A nanobody against the helices of the transposase ISLasa4c

Arg94 is the residue to notice first on this site. It belongs to the target, it sits on a helix, and it puts a positive charge beside a largely uncharged strip that includes Val98, Thr102, Leu114 and Leu118. In the starting design, the binder meets it with backbone hydrogen bonds from Ala29 and Val31 in CDR1, and with the side chain of Val54 in CDR2. A question to keep in mind is what a binder should place around that charge.

The target is ISLasa4c, an ISL3 family transposase from Lactobacillaceae, and the sequence used may be one domain of it. The binder is a nanobody, a single antibody domain that binds through three loops, CDR1, CDR2 and CDR3. Every structure and every outcome here is computed by a prediction model; none has been measured in the laboratory. Residues are numbered sequentially along each chain as shown, not by an antibody scheme.

Target sequence: MIHEIFPQALIIADRFHVVTQAYRALNLVRTQTMKQAGQGSHNARALKHYWKLLTKDSTKLDFKTYRKSRNFRNMQLCEQDIVERLLNMSSALRQAYVYYQTLLQAVQQRDPRLLESLTRSAAGMPEPIKKTNRTLRKHLQEIKNSFQTTFSNGPVEGTNNKIKAIKKTAYGFRNFENFRLRLLIELKNSYVSLNFHNHIKKAAHSIQEQAA

Starting binder sequence: QVQLVETGGGLVQTGGSLRLSCKASGRTALVFAMGWFRQAPGKERDFVAKILWVLDIPTYADSVKGRFTISRDNASNMVYLLMNNLKPEDTAVYYCAADRKLRLRSNSEKYYNYWGQGTQVTVSS

Here is the predicted structure of the unmutated complex.
Amino acid sequence: MIHEIFPQALIIADRFHVVTQAYRALNLVRTQTMKQAGQGSHNARALKHYWKLLTKDSTKLDFKTYRKSRNFRNMQLCEQDIVERLLNMSSALRQAYVYYQTLLQAVQQRDPRLLESLTRSAAGMPEPIKKTNRTLRKHLQEIKNSFQTTFSNGPVEGTNNKIKAIKKTAYGFRNFENFRLRLLIELKNSYVSLNFHNHIKKAAHSIQEQAA
Amino acid sequence: QVQLVETGGGLVQTGGSLRLSCKASGRTALVFAMGWFRQAPGKERDFVAKILWVLDIPTYADSVKGRFTISRDNASNMVYLLMNNLKPEDTAVYYCAADRKLRLRSNSEKYYNYWGQGTQVTVSS
């Protein structure tokens, strides 16, 4: 019953879960790279200091503003230079970074072909990335289908604000089922009649097409 | 810091095939993507294909989809462009390029930092 009423909420939760898992996977590989470099080493300190640049959307990295970079012998470096230097420290870190950034772009641009190609590119990747890829493959068709839909605000504008608030807390959730349950509960109280009505229309249309 | 050398160009009849090769040397660990562009006389350099180096994900210009295949060989630092069913409009100088910028979406030549010297491909009637 709840799954029939909140199909859009489940699609949103699936996309958040995969992106959040990829984010955590990248950070796990970063900390593993820090440990391999040695406690207190130059590379470990740089990886610790610049962790936000590694998780930043790569299309938004600055490549024009040069600043003195204490972690790199006071060289004048832009954000893109810093990221390149971090990624050169470990092939595993570079693999995780590229996977994460490609996933982010595929979801943001609603690109089903890039997303599908990404699922086939995890061979030889660090284990945290392979785990993320298995989750992506499990939900691949639902996420791809969601790229073709447009969500309407309609008469349930208050529900849209609740969705935005839940999205803002999503990065704190480590348990996908708790996030999914919270999302369904919040939307059930505010969005039930609209989603239920739309679900019934889609089901009736699908039955009619199959009978023809 | 990255050097690119193309080979495999030449003259071929319409409907024929060629395989271009690009050898990458130097600091190739900093390369994010490699690709092919082409330039006909009097025209701008056009995107043909690229491959994300780490992920092996190819991208093609619409004009070559289904006819051209880009691939790479990590062991040899080679990138290949297999061109099938060639047409006279495919006649151009083909350039190998390497991208060290992390802007994954764009196929624009401005995001490629390293270029080969080019190899001529001529498709005759």

In the starting design, CDR2 lays Leu55 against the target's Val98, Thr102 and Ser121, and Ile57 against Leu114, Ser117 and Leu118. CDR3 reaches across to Glu84, Gln105 and Gln109. Each variant below is built on the best design so far and compared with it.

The first variant is L30W + L104K. The predicted effect on binding, judged against the starting design, is a large reduction, so neither mutation is kept. Leu30 in CDR1 had rested on the target's Asn88, and Leu104 in CDR3 on Gln101, Thr102 and Gln105. The model no longer settles on a pose it trusts, so new contacts cannot be read. One possible reason is that Lys104 brings a positive charge close to the target's Arg113.

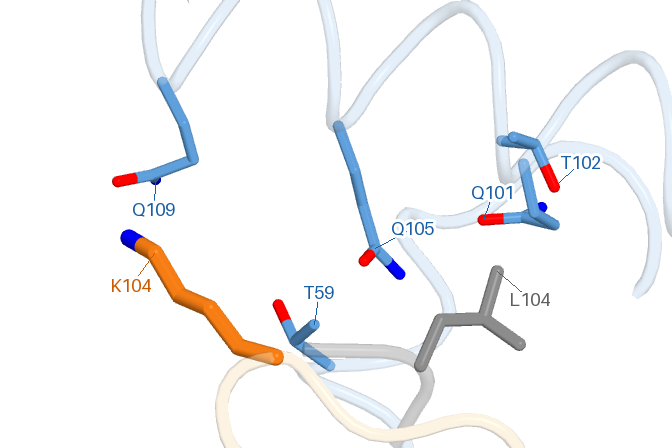
Close-up of L104K, laid onto the earlier design's pose, with the old side chain gray, the new one orange, and target residues Thr59, Gln101, Thr102, Gln105 and Gln109 blue. Dashes in these pictures mark polar contacts in a single prediction; the text follows the consensus of the predictions, so the two can differ.

Next comes A29L + L102I. Binding of the target is predicted to deteriorate, and the starting design stays in place. Ala29 loses its backbone hydrogen bond to Arg94, and neighboring Val31 loses its own. In CDR3, Leu102 had bonded to Ser58 through its backbone and touched Val83 and Tyr97; Ile102 only grazes Ser58. Isoleucine is as greasy as leucine but branches nearer the backbone, so shape may matter here. The two mutations cannot be separated.

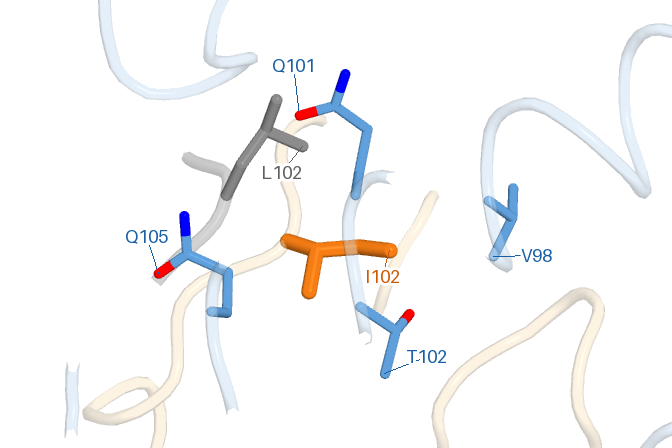
Close-up of L102I, with the old binder laid onto the new pose and target residues Val98, Gln101, Thr102 and Gln105 drawn.

The third variant carries A29P + I57Y. Scoring it suggests poorer binding to the target, and both mutations are dropped. The binder shifts on the surface. Pro29 makes no lasting contact, the backbone bonds from positions 29 and 31 to Arg94 disappear, and Val54 moves off Arg94 and Gln95. In CDR2, Ile57 had sat against Leu114, Ser117 and Leu118, while Tyr57 lies against Arg113 and Leu114. Tyrosine is larger and carries a polar hydroxyl, which probably suits that greasy spot less well.

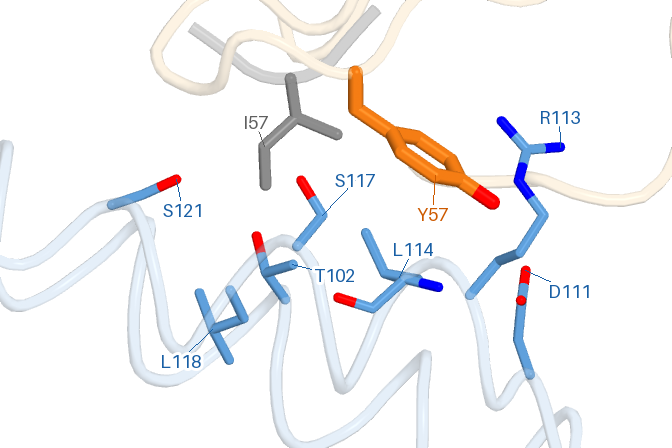
Close-up of I57Y, with target residues Thr102, Asp111, Arg113, Leu114, Ser117, Leu118 and Ser121 drawn.

Now take F32W + L55F. Against the starting design, this pair is predicted to leave a much poorer binder, and it is discarded. Phe32 in CDR1 had touched Val98; Leu55 in CDR2 had covered Val98, Thr102 and Ser121, with a backbone hydrogen bond to Ser121. The model gives no trustworthy placement for the replacements. Both are bulkier aromatic side chains, and the added size may be hard to fit, though the pair does not show which one matters more.

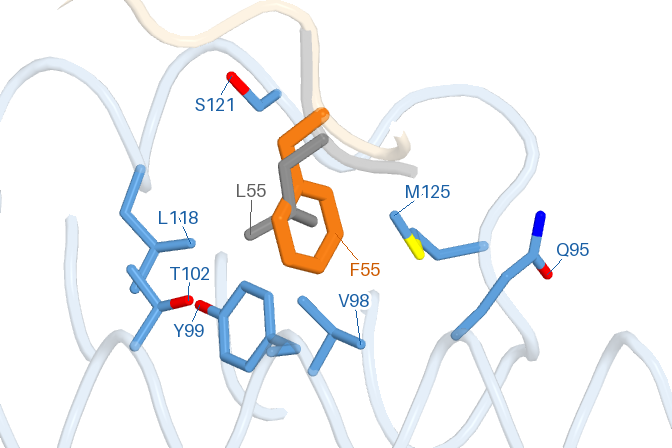
Close-up of L55F, with target residues Gln95, Val98, Tyr99, Thr102, Leu118, Ser121 and Met125 drawn.

The next binder carries T28W + I57N, and it is predicted to underperform the starting design by a wide margin. The starting design therefore remains the reference. Thr28 in CDR1 had only brushed Arg94, whereas Ile57 was well placed on Leu114, Ser117 and Leu118. No confident arrangement survives. Asparagine is polar and offers little to the two leucines, a plausible part of the loss, but the tryptophan at position 28 may share in it.

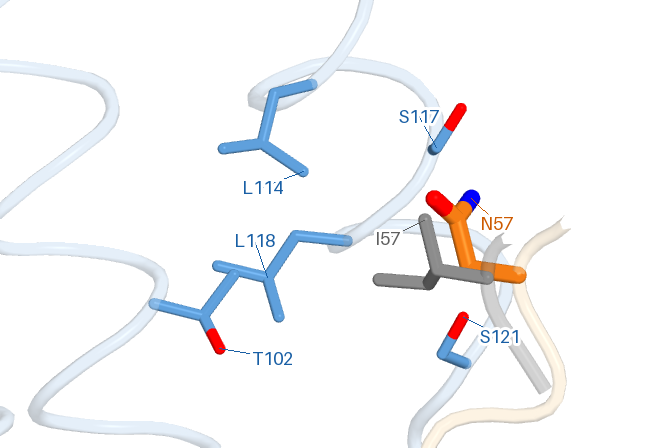
Close-up of I57N, with target residues Thr102, Leu114, Ser117, Leu118 and Ser121 drawn.

A29K + L55M follows. Its predicted effect on binding is a reduction, and neither mutation goes forward. Met55 holds on to Val98 and Ser121 and adds Tyr99, Leu118 and Met125, but gives up Thr102 and the backbone bond to Ser121. Lys29 is left just grazing Arg94, without the backbone hydrogen bond that Ala29 made. Lysine and arginine are both positively charged, so the likely reason is repulsion at position 29.

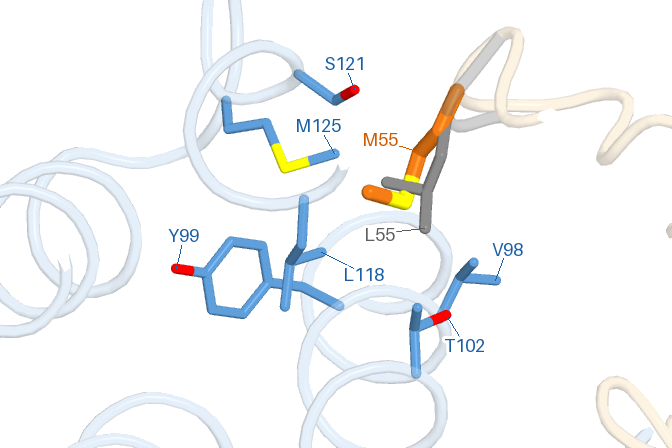
Close-up of L55M, with target residues Val98, Tyr99, Thr102, Leu118, Ser121 and Met125 drawn.

With L30Q + K101S, binding of the target is predicted to deteriorate again, so the starting residues return. Gln30 gains a backbone hydrogen bond to Arg94 but leaves Asn88, and Val31 loses its bond to Arg94. In CDR3, Lys101 had lain on Gln80, which Ser101 scarcely reaches. Arg105 swaps its hydrogen bond to Gln109 for a salt bridge with Asp57 of the target. The gains and losses are mixed, and the contacts alone do not settle why the balance is unfavorable.

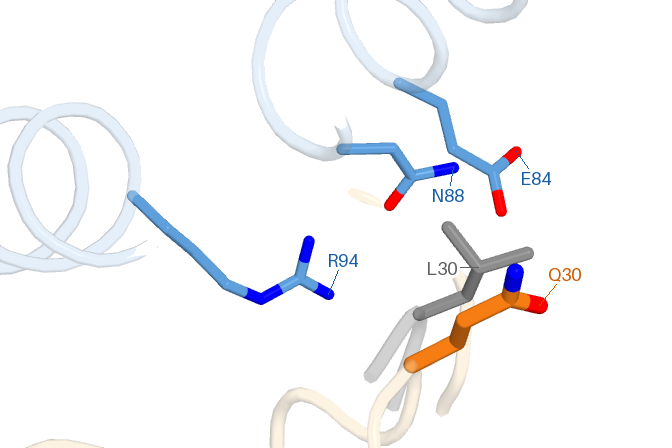
Close-up of L30Q, with target residues Glu84, Asn88 and Arg94 drawn.

L55Y + K101S keeps the serine and changes CDR2 instead. Scoring it suggests roughly unchanged binding to the target, and the starting design is retained. Tyr55 keeps the backbone bond to Ser121, touches Val98, Tyr99, Leu118 and Met125, and its side chain hydrogen-bonds to the backbone of Gln95. Ser101 again makes little contact. Tyrosine can pair a broad ring with a polar hydroxyl, which may offset what is lost. The result also hints that Ser101 is tolerable, at least beside Tyr55.

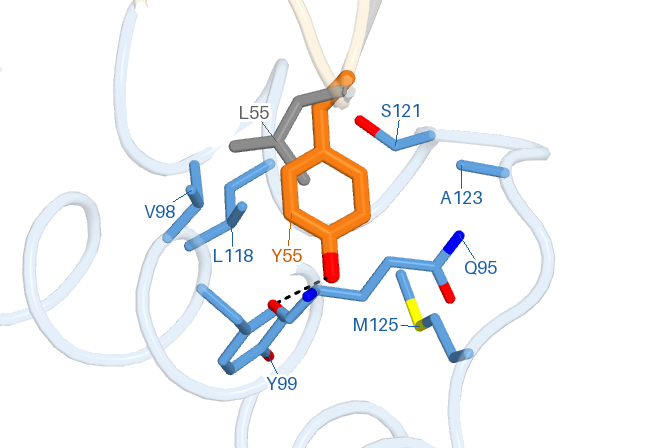
Close-up of L55Y, with target residues Gln95, Val98, Tyr99, Leu118, Ser121, Ala123 and Met125 drawn.

Two CDR3 arginines change together in R103D + R105H. Against the starting design, the pair is predicted to leave a better binder, so both mutations are carried forward. Curiously, they make less contact themselves: Asp103 leaves Phe63 and only brushes Gln105, while His105 loses its hold on Gln105 and Gln109. The new contacts appear at the start of CDR1, where Arg27 forms a salt bridge with Asp81 and Thr28 a backbone hydrogen bond to Glu84. Those may contribute, but the direct contacts do not explain the gain.

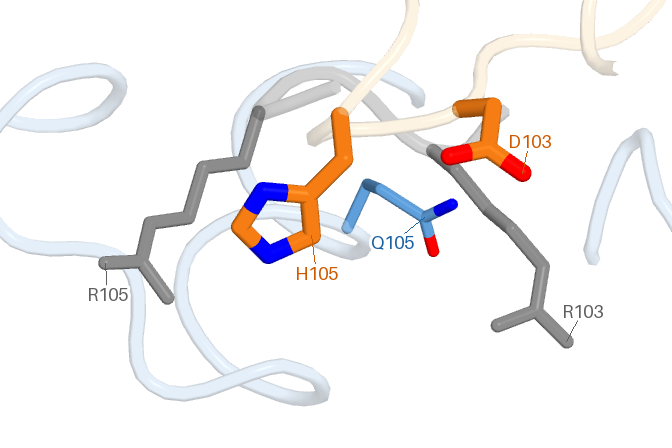
Close-up of R103D and R105H, with the old binder laid onto the new pose and target residue Gln105 drawn.

On this new background comes T28D + L55N, a binder predicted to fall far short of the best design so far. Both mutations are rejected. Thr28 had been making backbone hydrogen bonds to Glu84 and Arg94, and Leu55 had covered Val98, Thr102, Leu118 and Ser121. The model finds no dependable pose. Asn55 puts a polar group where a greasy one lay on Val98 and Leu118, and Asp28 puts a negative charge near Glu84; either could hurt.

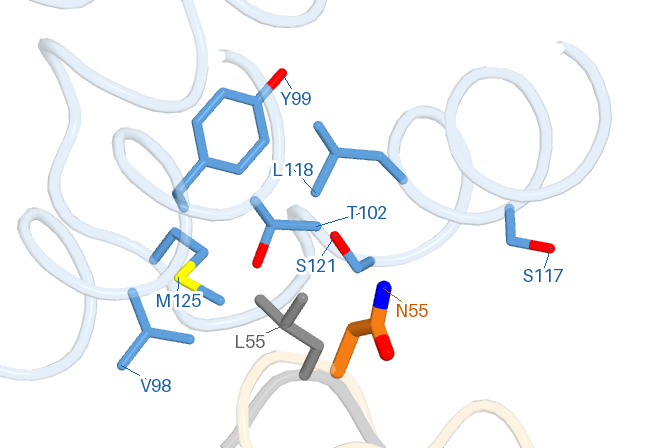
Close-up of L55N, laid onto the earlier design's pose, with target residues Val98, Tyr99, Thr102, Ser117, Leu118, Ser121 and Met125 drawn.

A29W + L104R is the next variant. The predicted effect on binding, judged against the best design so far, is a reduction, and the mutations are left behind. Trp29 touches six target residues, among them Leu61, Leu87 and Tyr97, and Arg104 forms a salt bridge with Asp111. Yet the pose shifts, and the backbone bonds from Thr28 to Glu84 and Arg94 are gone. Arg104 also lies near Arg113, and that like charge may be part of the cost. More contact is not always predicted to mean better binding.

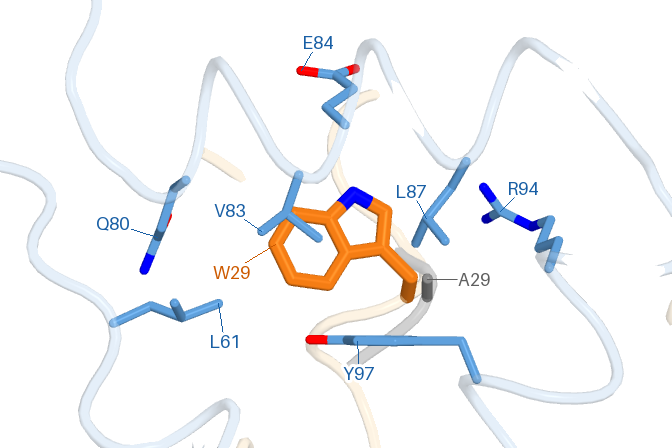
Close-up of A29W, with the old binder laid onto the new pose and target residues Leu61, Gln80, Val83, Glu84, Leu87, Arg94 and Tyr97 drawn.

T28P + A29L alters two neighbors in CDR1. Binding of the target is predicted to deteriorate severely, so the best design so far stands. Both residues had used their backbones to hydrogen-bond with Glu84 and Arg94, and Ala29 had also rested on Glu84 and Leu87. No reliable pose remains. Proline is rigid and cannot offer a backbone N–H, so it may disturb this stretch, though Leu29 is changed at the same time.

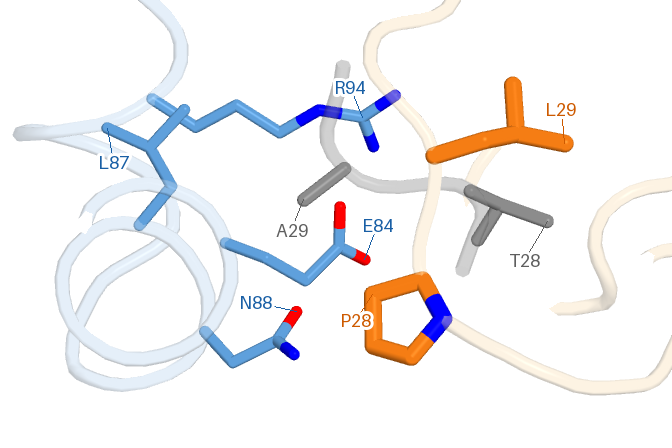
Close-up of T28P and A29L, laid onto the earlier design's pose, with target residues Glu84, Leu87, Asn88 and Arg94 drawn.

A29S + V54D touches CDR1 and CDR2 together. Scoring it suggests better binding to the target, and both mutations join the best design so far. Ser29 keeps the backbone bond to Arg94 and adds a side-chain hydrogen bond to Asn88. Val54 had merely lain against Arg94, Gln95 and Val98; Asp54 forms a salt bridge with Arg94 while still touching Val98. Opposite charges attract, which probably helps, although Arg27 loses its salt bridge with Asp81 and the two mutations are not tested apart.

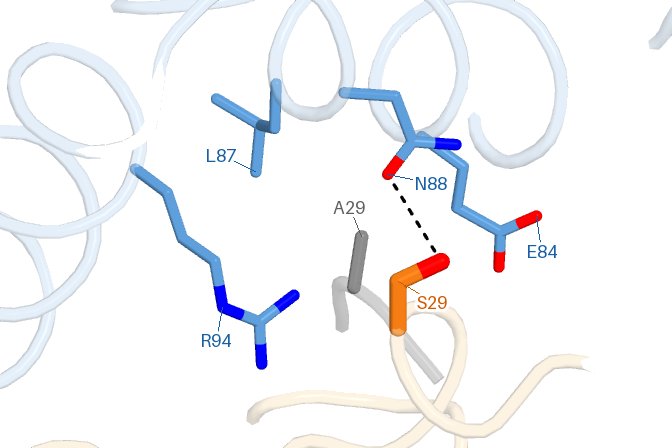
Close-up of A29S, with target residues Glu84, Leu87, Asn88 and Arg94 drawn.

Back in CDR3, consider K101R + L104V. Against the best design so far, it is predicted to leave a better binder, and both mutations are carried forward. Arg101 keeps to Phe63 but gives up Thr59, including the hydrogen bond Lys101 made to its backbone. Val104 holds the backbone bond to Gln105 and the contact with Leu114, while letting go of Thr102. Elsewhere Leu55 gains Leu118. Valine is smaller but still greasy, so it can suit Leu114; beyond that, the contacts do not account for the gain.

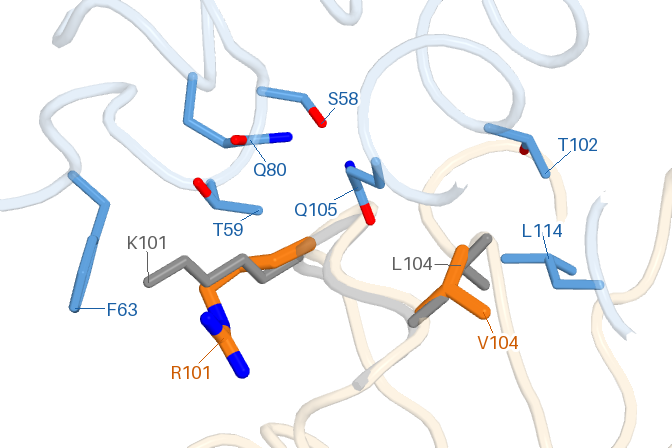
Close-up of K101R and L104V, with target residues Ser58, Thr59, Phe63, Gln80, Thr102, Gln105 and Leu114 drawn.

The following binder carries L52K + V104F and is predicted to underperform the best design so far by a large margin, so neither mutation stays. Leu52 in CDR2 had only brushed Thr102, and Lys52 makes no steady contact. Phe104 keeps both the backbone bond to Gln105 and the contact with Leu114, and the binder's Tyr111 even gains Phe63. The contacts do not explain so large a loss.

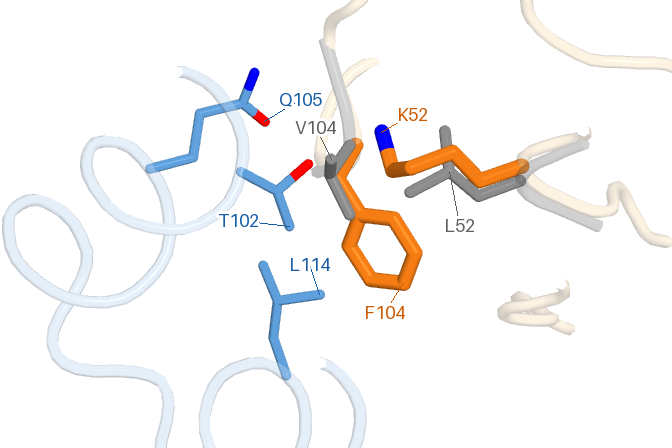
Close-up of L52K and V104F, with target residues Thr102, Gln105 and Leu114 drawn.

L52M + D54Q returns to CDR2. Its predicted effect on binding is a reduction, and the best design so far is unchanged. Met52 loses the light touch on Thr102. Gln54 still meets Val98 but no longer forms the salt bridge with Arg94, and Val31 loses its backbone bond to the same residue. Glutamine is polar but uncharged, so the lost charge pairing is a likely cause, with Met52 as a possible contributor.

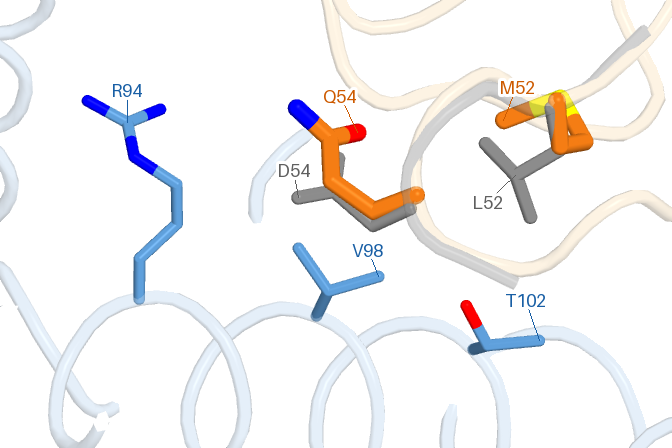
Close-up of L52M and D54Q, with target residues Arg94, Val98 and Thr102 drawn.

The overall best is therefore the design that took up K101R + L104V. It differs from the start by A29S, V54D, K101R, R103D, L104V and R105H, and is predicted to be a far better binder than the starting design.

Final binder sequence: QVQLVETGGGLVQTGGSLRLSCKASGRTSLVFAMGWFRQAPGKERDFVAKILWDLDIPTYADSVKGRFTISRDNASNMVYLLMNNLKPEDTAVYYCAADRRLDVHSNSEKYYNYWGQGTQVTVSS

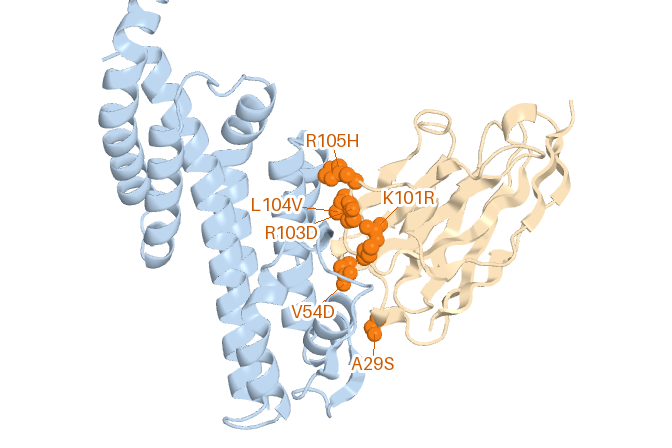
The whole final complex, with the target pale blue, the binder pale orange, and the side chains that differ from the start shown as orange spheres.

What does this target want from a binder? Around Arg94, the predictions favor a small residue at position 29, with its backbone free to hydrogen-bond, and an acid at position 54. Serine and aspartate arrived together, but the poorer result with Gln54 fits a role for the charge. Leucine, proline, lysine and tryptophan at position 29 all appear in losing variants, as does every replacement tried at Thr28.

Along the strip from Val98 to Ser121, the predictions favor Leu55 and Ile57. Tyrosine is tolerated at 55 in one pairing, while asparagine is linked to large losses at both positions. In CDR3, position 104 seems to want a modest greasy side chain: valine sits in the best design, and lysine, arginine and phenylalanine all come with losses. Leu102 is also best left alone on present evidence. Arg100 stays throughout, and in the final model it forms salt bridges with the target's Asp81 and Glu84.

The main things to avoid, as far as these predictions go, are extra positive charge near Arg94 or Arg113, polar side chains facing the leucines, and bulk added simply to gain contact. Since most mutations were tried in pairs, treat these as working rules to be tested one position at a time.